The target is a MerR family transcriptional regulator from Limosilactobacillus.

Target sequence: MLTSGQLAQRCHTSIRTVQYYDQKGLLHAKRSHSNRREYDKKDLLRLQQILTYRKLGFKLNDIQKLMDHDQSAQILSSLIDKQIRYKNNFTKSNHSLKG

Starting antibody Fv, numbered sequentially along each chain: VH: QVQLVQSGAEVKKPGSSVKVSCKASGGLKILDSIGWVRQAPGQGLEWVGSVFMTIGSPNYARKFQGRVTITADKSSNIAYMELTSLRFEDTAVYYCARGILRIYYLPNENVSVAMDVWGQGTTVTVSS VL: QSALTQPPSASGSPGQSVTISCTGTYNDIGRYNSVSWYQQHAGKVPKLMIFEVSKRPSGVPDRFSGSKSGNTASLTVSGLQAEDEADYYCSSYASSEQSFVFGGGTKLTVL

Predicted complex (target, then binder):
């Protein structure tokens, strides 16, 4: 769905940062038939979560532990569901959110 | 229900060390921490540091960096705070508290920490 | 001291409303909705009254309310009762220092 560049742009970070986290196993790119890294909506939310943990001062090894834990996976799944519901409600023209 | 039970009062001499324990009864979530907050006689609350119990990652207030070590024993659900090179000014009640970290991404990024459950406090007296 | 500034005291008569302020920087208060308020009666442990600026834990009366404008958070105690006499502390996660911080505390007196 997204290239490394598109993912980086949406999270306001660099392609090098995306590739670094993928190499460290914090992101799990799918490979297209042309061997290009591709990322889906779950990867977008994972990168946002990684970057937030970095802002909070967690070290890379701590972030790995957090992302691998079952409770962290449940948190990520809940956030994906909320984001989907938020977008669907917005398309119903509820402009009170923008005011 | 999470409850926090702390070790008993300590009387220490200047230059020595104290180690206070905080046992959590009940389950802690991955982002739950045990924070340490002290209160000197007649003074306000002062954050000393905390540890995320599941991953063992500590954070320390700048004032205590180098004198405090906060650890977690995840198997027993006990956090420890050790304060070294004690001074008379370290005389205080030391509380542990469960810190709940919440992170939201929508509609806007938000980060919050709240201490919802507190231990009974451990009085540490530094006197000669 | 403290990274968050509170008035050292506040007072009101029973039935009145009292507002306690808590001022910090953008990174302390303005950036995130992370302000909490704690009540401490003399000789007692602190109790969480407000979290995430305006939310009440179960069992906290709705006469305790919180708000934020810019870099200043406020705790309002309406319908003041004698039992509300206590010390009140604000707190926040200070993202610039990657640490938790308290205000200096406000002694609330019920006249």
């Amino acid at each position: 769905m997204l290239t490394s560049g598109q993912l980086a742009q949406r999270c306001h970070t660099s392609i090098r940062t995306v590739q670094y986290y993928d190499q460290k196993g914090l992101l799990h790119a799918k490979r297209s038939h042309s061997n290009r890294r591709e990322y889906d909506k779950k990867d977008l939310l994972r990168l946002q979560q990684i970057l937030t943990y970095r802002k909070l001062g967690f070290k890379l090894n701590d972030i790995q532990k957090l992302m691998d834990h079952d409770q962290s996976a449940q948190i990520l799944s809940s956030l994906i569901d909320k984001q989907i519901r938020y977008k669907n409600n917005f398309t119903k023209s509820n402009h009170s959110l923008k005011g | 229900q999470v409850q926090l039970v702390q070790s008993g009062a300590e009387v220490k001499k200047p230059g020595s060390s104290v180690k206070v324990s905080c046992k959590a009864s009940g389950g802690l979530k991955i982002l739950d921490s045990i924070g340490w907050v002290r209160q000197a006689p007649g003074q306000g609350l002062e954050w000393v540091g905390s540890v995320f119990m599941t991953i063992g990652s500590p954070n320390y207030a700048r004032k205590f960096q180098g004198r405090v070590t906060i650890t977690a024993d995840k198997s027993s659900n006990i956090a420890y705070m050790e304060l070294t090179s004690l001074r008379f000014e370290d005389t205080a009640v030391y509380y542990c508290a469960r810190g709940i970290l919440r992170i939201y991404y929508l509609p806007n990024e938000n980060v919050s920490v709240a201490m919802d459950v507190w231990g009974q406090g451990t009085t540490v007296t530094v006197s000669s | 001291q403290s990274a968050l500034t509170q008035p050292p005291s506040a007072s009101g008569s029973p039935g009145q409303s009292v507002t306690i302020s808590c001022t910090g920087t953008y990174n302390d208060i303005g950036r995130y909705n992370s302000v909490s308020w704690y009540q401490q009666h003399a000789g007692k442990v602190p109790k969480l009254m407000i979290f995430e600026v305006s939310k009440r834990p179960s069992g906290v009366p709705d006469r305790f309310s919180g708000s934020k404008s810019g870099n200043t958070a406020s705790l309002t105690v309406s319908g003041l009762q004698a039992e509300d006499e206590a010390d009140y502390y604000c707190s926040s996660y200070a993202s610039s220092e990657q640490s938790f911080v308290f205000g200096g505390g406000t002694k609330l007196t019920v006249l």

All structures and binding effects described here are computed predictions, and none has been measured.

The first candidate carries heavy L31V, at a CDR-H1 leucine that rests against target Tyr53 and Leu66. It scores below the starting design, which remains the template, the best design so far on which each candidate is built. Valine cannot be placed reliably, but its shorter side chain may fall short of this hydrophobic patch.

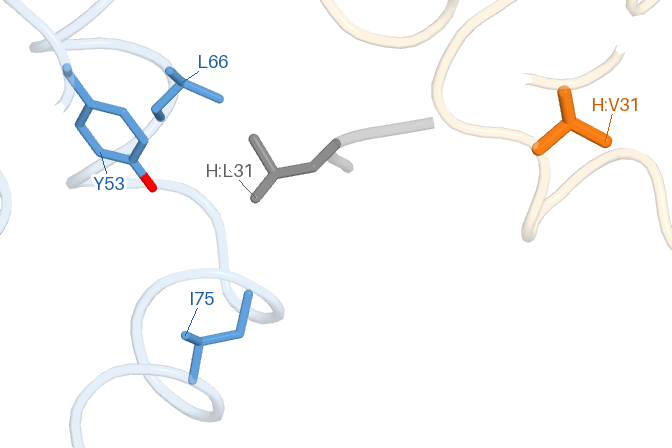
Heavy L31V overlaid on the template pose near target Tyr53, Leu66 and Ile75, with the old side chain gray, the new one orange and target residues blue. These views use one predicted model apiece and draw its polar contacts as dashes; some don't hold up in repeat predictions, and the text doesn't count them.

In CDR-H2, heavy S57Y replaces a serine that hydrogen bonds to target Asp62. The modelled interaction gets weaker. No dependable pose emerges, though a bulky ring plausibly cannot put its hydroxyl where serine does.

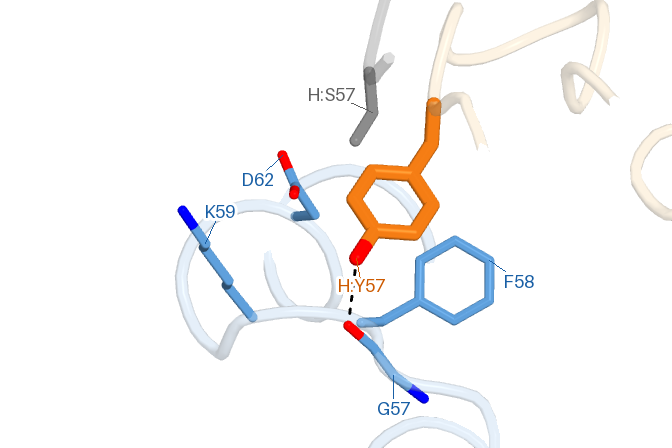
Heavy S57Y with target Gly57, Phe58, Lys59 and Asp62.

Light Y93V alters a CDR-L3 tyrosine that only grazes target Leu56. This candidate scores below the template. Its pose is uncertain, and so faint an original contact does not explain the loss.

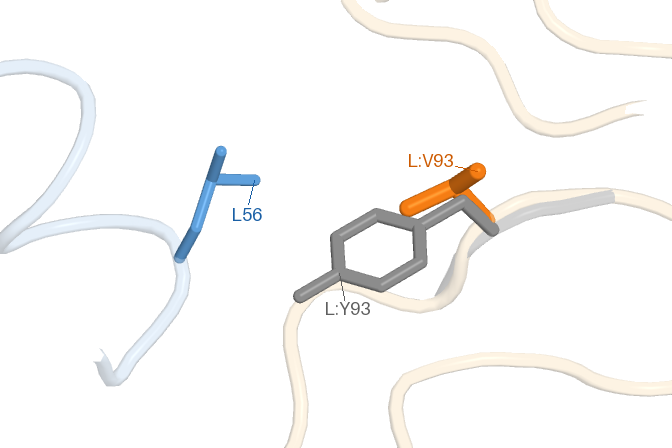
Light Y93V overlaid on the template pose beside target Leu56.

Next, heavy I30F/A114T is combined with light S95F. Heavy Ile30 lies against target Leu66, His69 and Ile75 and makes a backbone hydrogen bond to Gln71, while the other two residues have no lasting target contact. The modelled interaction gets much stronger, and this candidate becomes the template.

In a shifted pose, heavy Phe30 covers target Leu66, His69, Gln71, Ser72 and Ile75, and light Phe95 meets target Lys55 and Leu56. Heavy Thr114 still has no steady partner. Light Tyr32 gains a hydrogen bond to target Lys55, and light Gln98 one to the backbone of target Arg54. The two new rings probably bury more nonpolar surface, although no single replacement can be credited.

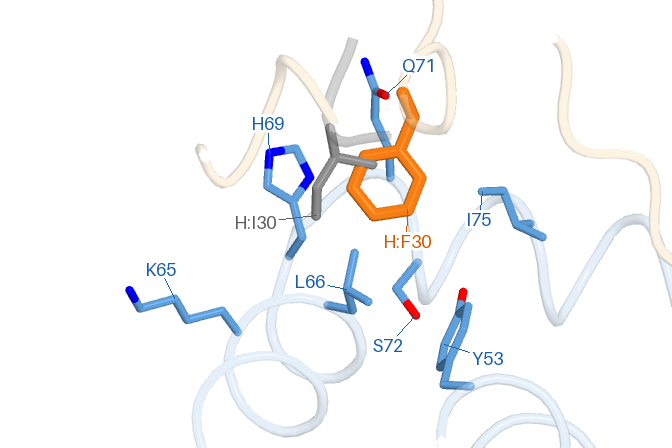
Heavy I30F among target Leu66, His69, Gln71, Ser72 and Ile75.

Heavy P107Y changes a CDR-H3 proline that leans on target Tyr86. The result scores above the template and takes its place. The new tyrosine both touches target Tyr86 and hydrogen bonds to it, which proline's side chain cannot do. As the pose shifts, heavy Tyr105 also reaches target Tyr86 and heavy Leu106 reaches target Thr52, while some CDR-H2 contact with target Phe58 is lost. The gain may reflect both the new bond and the resettled loop.

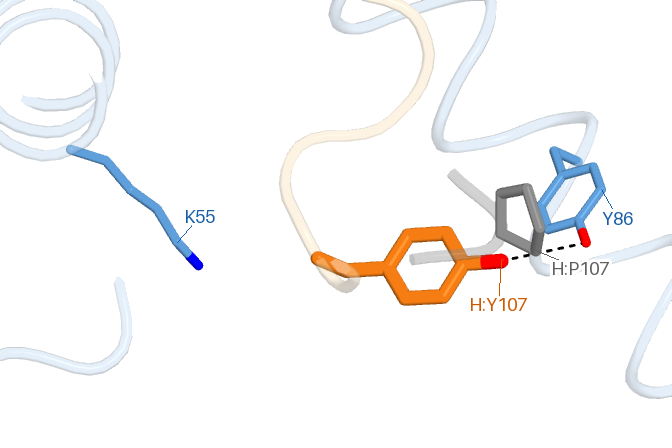
Heavy P107Y with target Lys55 and Tyr86, the old binder overlaid on the new pose.

Heavy L31S acts on a leucine that now only brushes target Tyr53 and Leu66. The modelled interaction weakens. Serine finds no steady contact, and the antibody sits differently. Taken with the valine result, this suggests that the position needs a nonpolar side chain of sufficient reach.

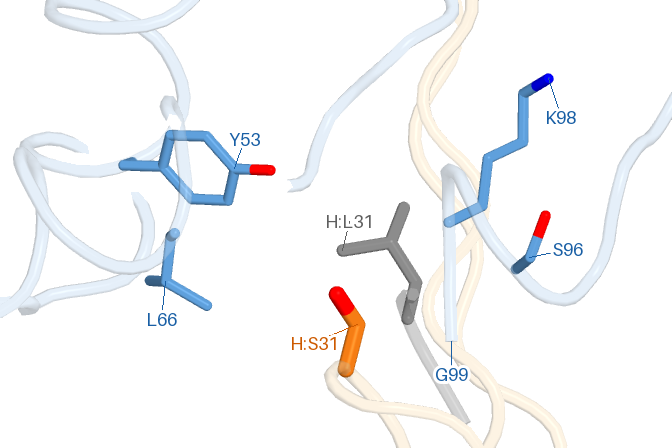
Heavy L31S with target Tyr53, Leu66, Ser96, Lys98 and Gly99.

Another candidate joins heavy F30Q/L106P with light F95Y. In the template, heavy Phe30 touches target Leu66, His69, Gln71 and Ser72, and light Phe95 touches target Leu56. Heavy Leu106 contacts target Thr52, Leu56 and Gln83, with a backbone hydrogen bond to Lys55. The combination scores far below the template and yields no trustworthy pose. Losing a ring, removing a backbone NH with proline and adding a hydroxyl at a nonpolar contact could each contribute.

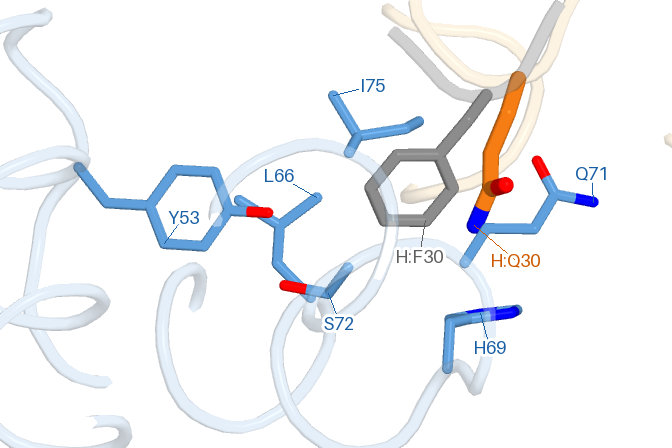
Heavy F30Q overlaid on the template pose near target Leu66, His69, Gln71 and Ser72.

With heavy S57P, proline replaces the serine that hydrogen bonds to target Asp62. The modelled interaction gets much weaker. Proline lies against target Gly57 in a different pose. It has no hydroxyl to offer the carboxylate, and its constrained backbone may also distort CDR-H2.

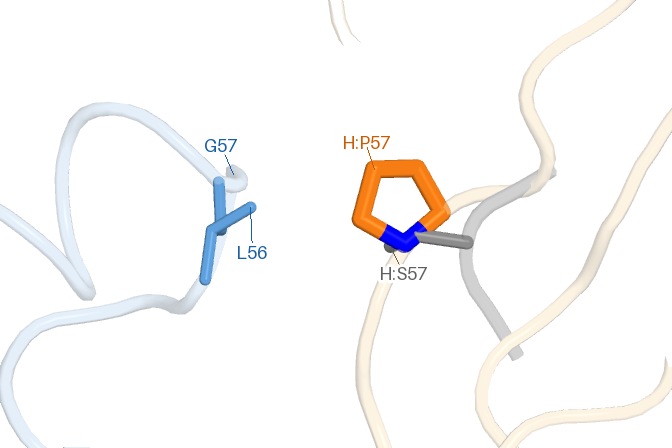
Heavy S57P with target Leu56 and Gly57, the old binder overlaid on the new pose.

Heavy F52L/S57N/Y105W changes residues that contact target Phe58, Asp62 and Tyr86, respectively. This candidate scores below the template. In a shifted pose, heavy Leu52 touches target Phe58 and Leu66, and heavy Asn57 touches target Phe58 and Asp62 without the hydrogen bond. Heavy Trp105 moves onto target Gln48, Gln49, Thr52, Tyr53 and Leu79, while heavy Phe30, Leu106 and Glu109 lose contacts. The tryptophan's broad footprint apparently does not repay what is disturbed, though the three effects cannot be separated.

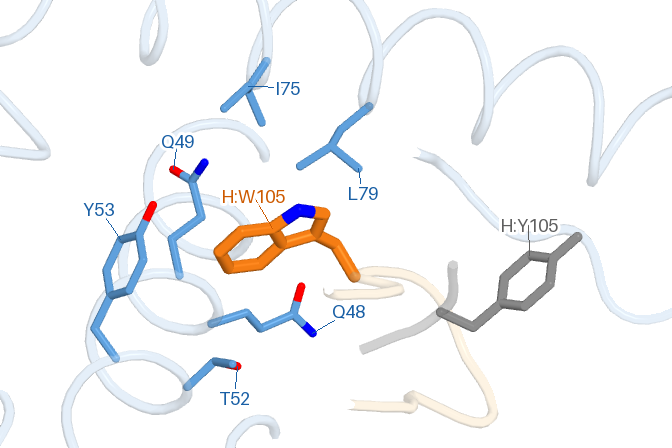
Heavy Y105W with target Gln48, Gln49, Thr52, Tyr53 and Leu79, the old binder overlaid on the new pose.

Heavy L106Y puts a ring in place of the leucine that sits among target Thr52, Leu56 and Gln83 and makes a backbone hydrogen bond to Lys55. A much weaker modelled interaction follows. The tyrosine instead touches target Leu45 in another binding arrangement, suggesting that it is too large for the leucine's site.

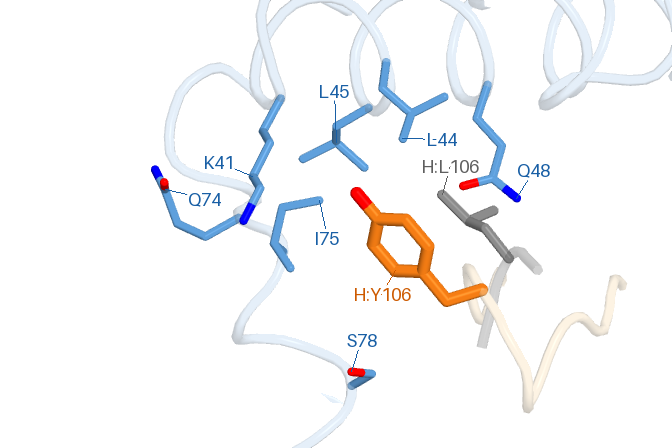
Heavy L106Y near target Leu44, Leu45 and Gln48, the old binder overlaid on the new pose.

Heavy I103G/Y107W/E109D falls entirely within CDR-H3. The isoleucine touches target Leu56 and Leu79, the tyrosine bonds to target Tyr86, and the glutamate lies against target Lys55. The candidate scores far below the template. Heavy Asp109 forms a salt bridge with target Lys55, but neither heavy Gly103 nor Trp107 holds a steady contact. The added charge pair seems unable to offset the lost packing and hydrogen bond.

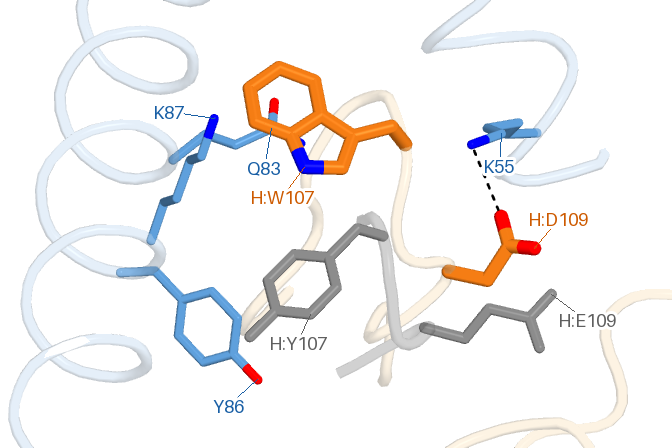
Heavy Y107W/E109D with target Lys55, Gln83, Tyr86 and Lys87.

Light Q98N shortens a CDR-L3 glutamine that hydrogen bonds to the backbone of target Leu56 and rests on Gly57 and Phe58. Here the modelled interaction gets weaker. Asparagine merely touches target Leu56, in a changed pose. The amide is the same, so the missing methylene probably leaves it short of its backbone partner.

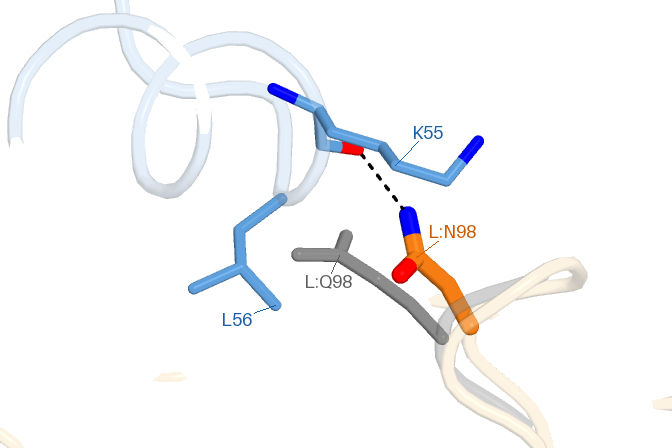
Light Q98N with target Lys55 and Leu56, the old binder overlaid on the new pose.

Heavy L106I exchanges the leucine contacting target Thr52, Lys55, Leu56 and Gln83 for its isomer. It scores far below the template. The pose shifts, and isoleucine keeps only target Gln83, losing the backbone hydrogen bond. Since size and hydrophobicity hardly change, shape is the likely cause: branching next to the backbone appears to fit poorly, as does tyrosine's ring.

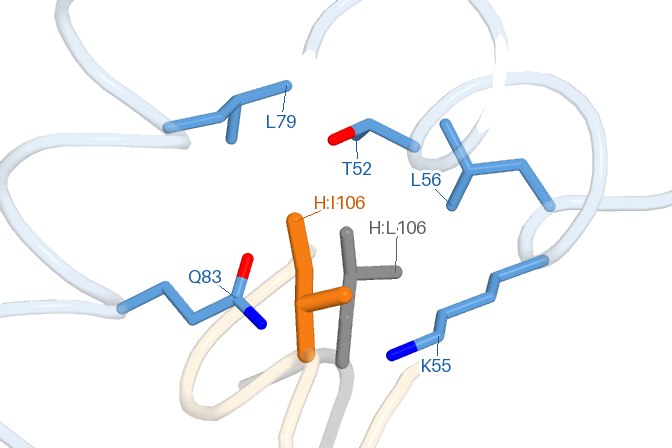
Heavy L106I with target Thr52, Lys55, Leu56, Leu79 and Gln83.

In heavy I55Q/Y105R/Y107F, the original isoleucine lies along target Asp62, Lys65 and Leu66, and both tyrosines touch target Tyr86, with heavy Tyr107 also hydrogen bonding to it. The modelled interaction becomes much weaker, and the new side chains cannot be located with confidence. Possible causes include polar groups at two packing positions and the missing hydroxyl at the third.

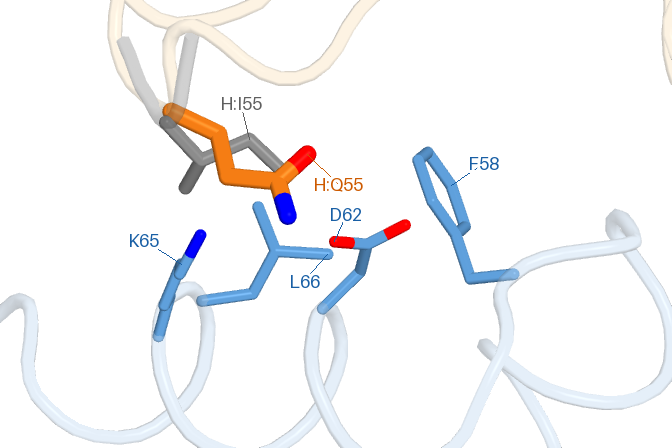
Heavy I55Q overlaid on the template pose near target Phe58, Asp62, Lys65 and Leu66.

Heavy V111E brings a negative charge to a CDR-H3 position where valine touches target Leu56. The modelled interaction gets stronger, making this the new template. Glutamate keeps that contact and also lies along target Lys55, forming a salt bridge with it. Its methylenes probably stand in for valine while its carboxylate adds charge complementarity. Elsewhere, heavy Glu109 releases target Lys55, and heavy Leu31 settles against target Tyr53 and Ile75.

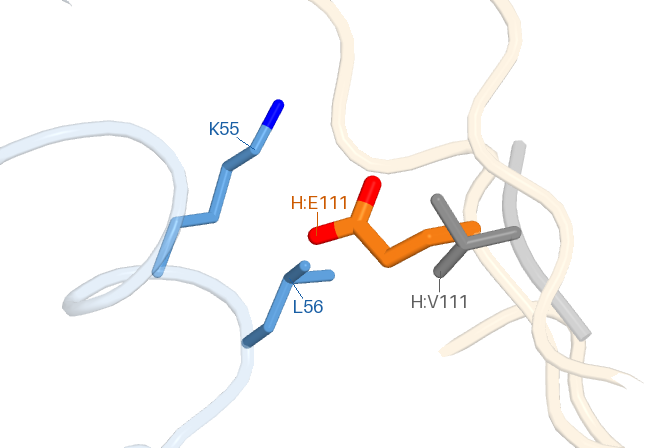
Heavy V111E with target Lys55 and Leu56.

Heavy L106T/Y107P/E111V alters the same loop. In this template, heavy Leu106 touches target Leu79 and Ile80 and retains its backbone bond to Lys55. Heavy Tyr107 now rests on target His12, and heavy Glu111 engages target Lys55 and Leu56. The candidate scores far below the template. In a shifted pose, the threonine and proline have no steady partners, and valine keeps only target Leu56. Undoing two earlier gains while removing the leucine plausibly accounts for the drop.

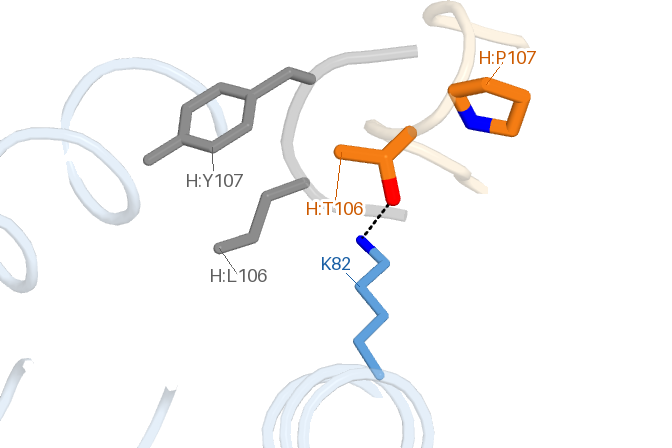
Heavy L106T/Y107P with target Lys82, the old binder overlaid on the new pose.

The best design overall carries heavy I30F/P107Y/V111E/A114T and light S95F. It scores far above the starting design, and its interface is predicted with confidence.

Final sequence: VH: QVQLVQSGAEVKKPGSSVKVSCKASGGLKFLDSIGWVRQAPGQGLEWVGSVFMTIGSPNYARKFQGRVTITADKSSNIAYMELTSLRFEDTAVYYCARGILRIYYLYNENESVTMDVWGQGTTVTVSS VL: QSALTQPPSASGSPGQSVTISCTGTYNDIGRYNSVSWYQQHAGKVPKLMIFEVSKRPSGVPDRFSGSKSGNTASLTVSGLQAEDEADYYCSSYAFSEQSFVFGGGTKLTVL

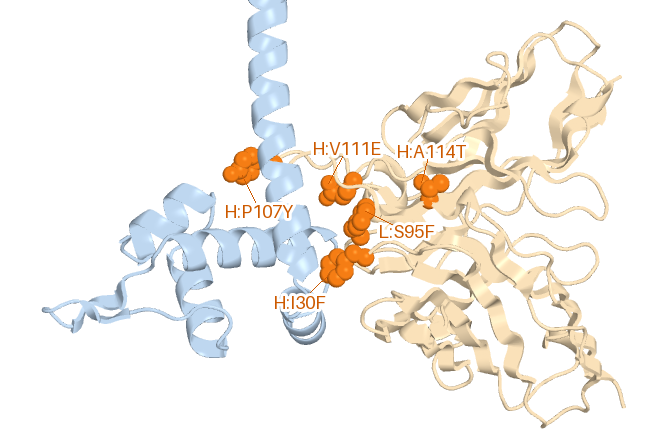
The whole final complex, with the target pale blue, the binder pale orange and side chains that differ from the start as orange spheres.

The predictions favor a binder that surrounds target Lys55 and Leu56. Heavy Leu101, heavy Ile103 and light Phe95 give the leucine nonpolar cover, heavy Glu111 pairs with the lysine, and light Gln98 supplies an amide long enough to reach the target backbone. Around target Tyr53, Leu66 and Ile75, the favored design has an aromatic ring at heavy 30 and leucine at heavy 31. Target Phe58 takes hydrophobic partners at heavy 52 and 55, and target Asp62 a small hydrogen bond donor at heavy 57. Toward target Leu79 through Tyr86, the predictions prefer leucine at heavy 106 between two tyrosines, although the partner of heavy Tyr107 varies between models.

They disfavor shortening heavy 31 or light 98, placing bulk or proline at heavy 57, and changing the shape of heavy Leu106, even to isoleucine.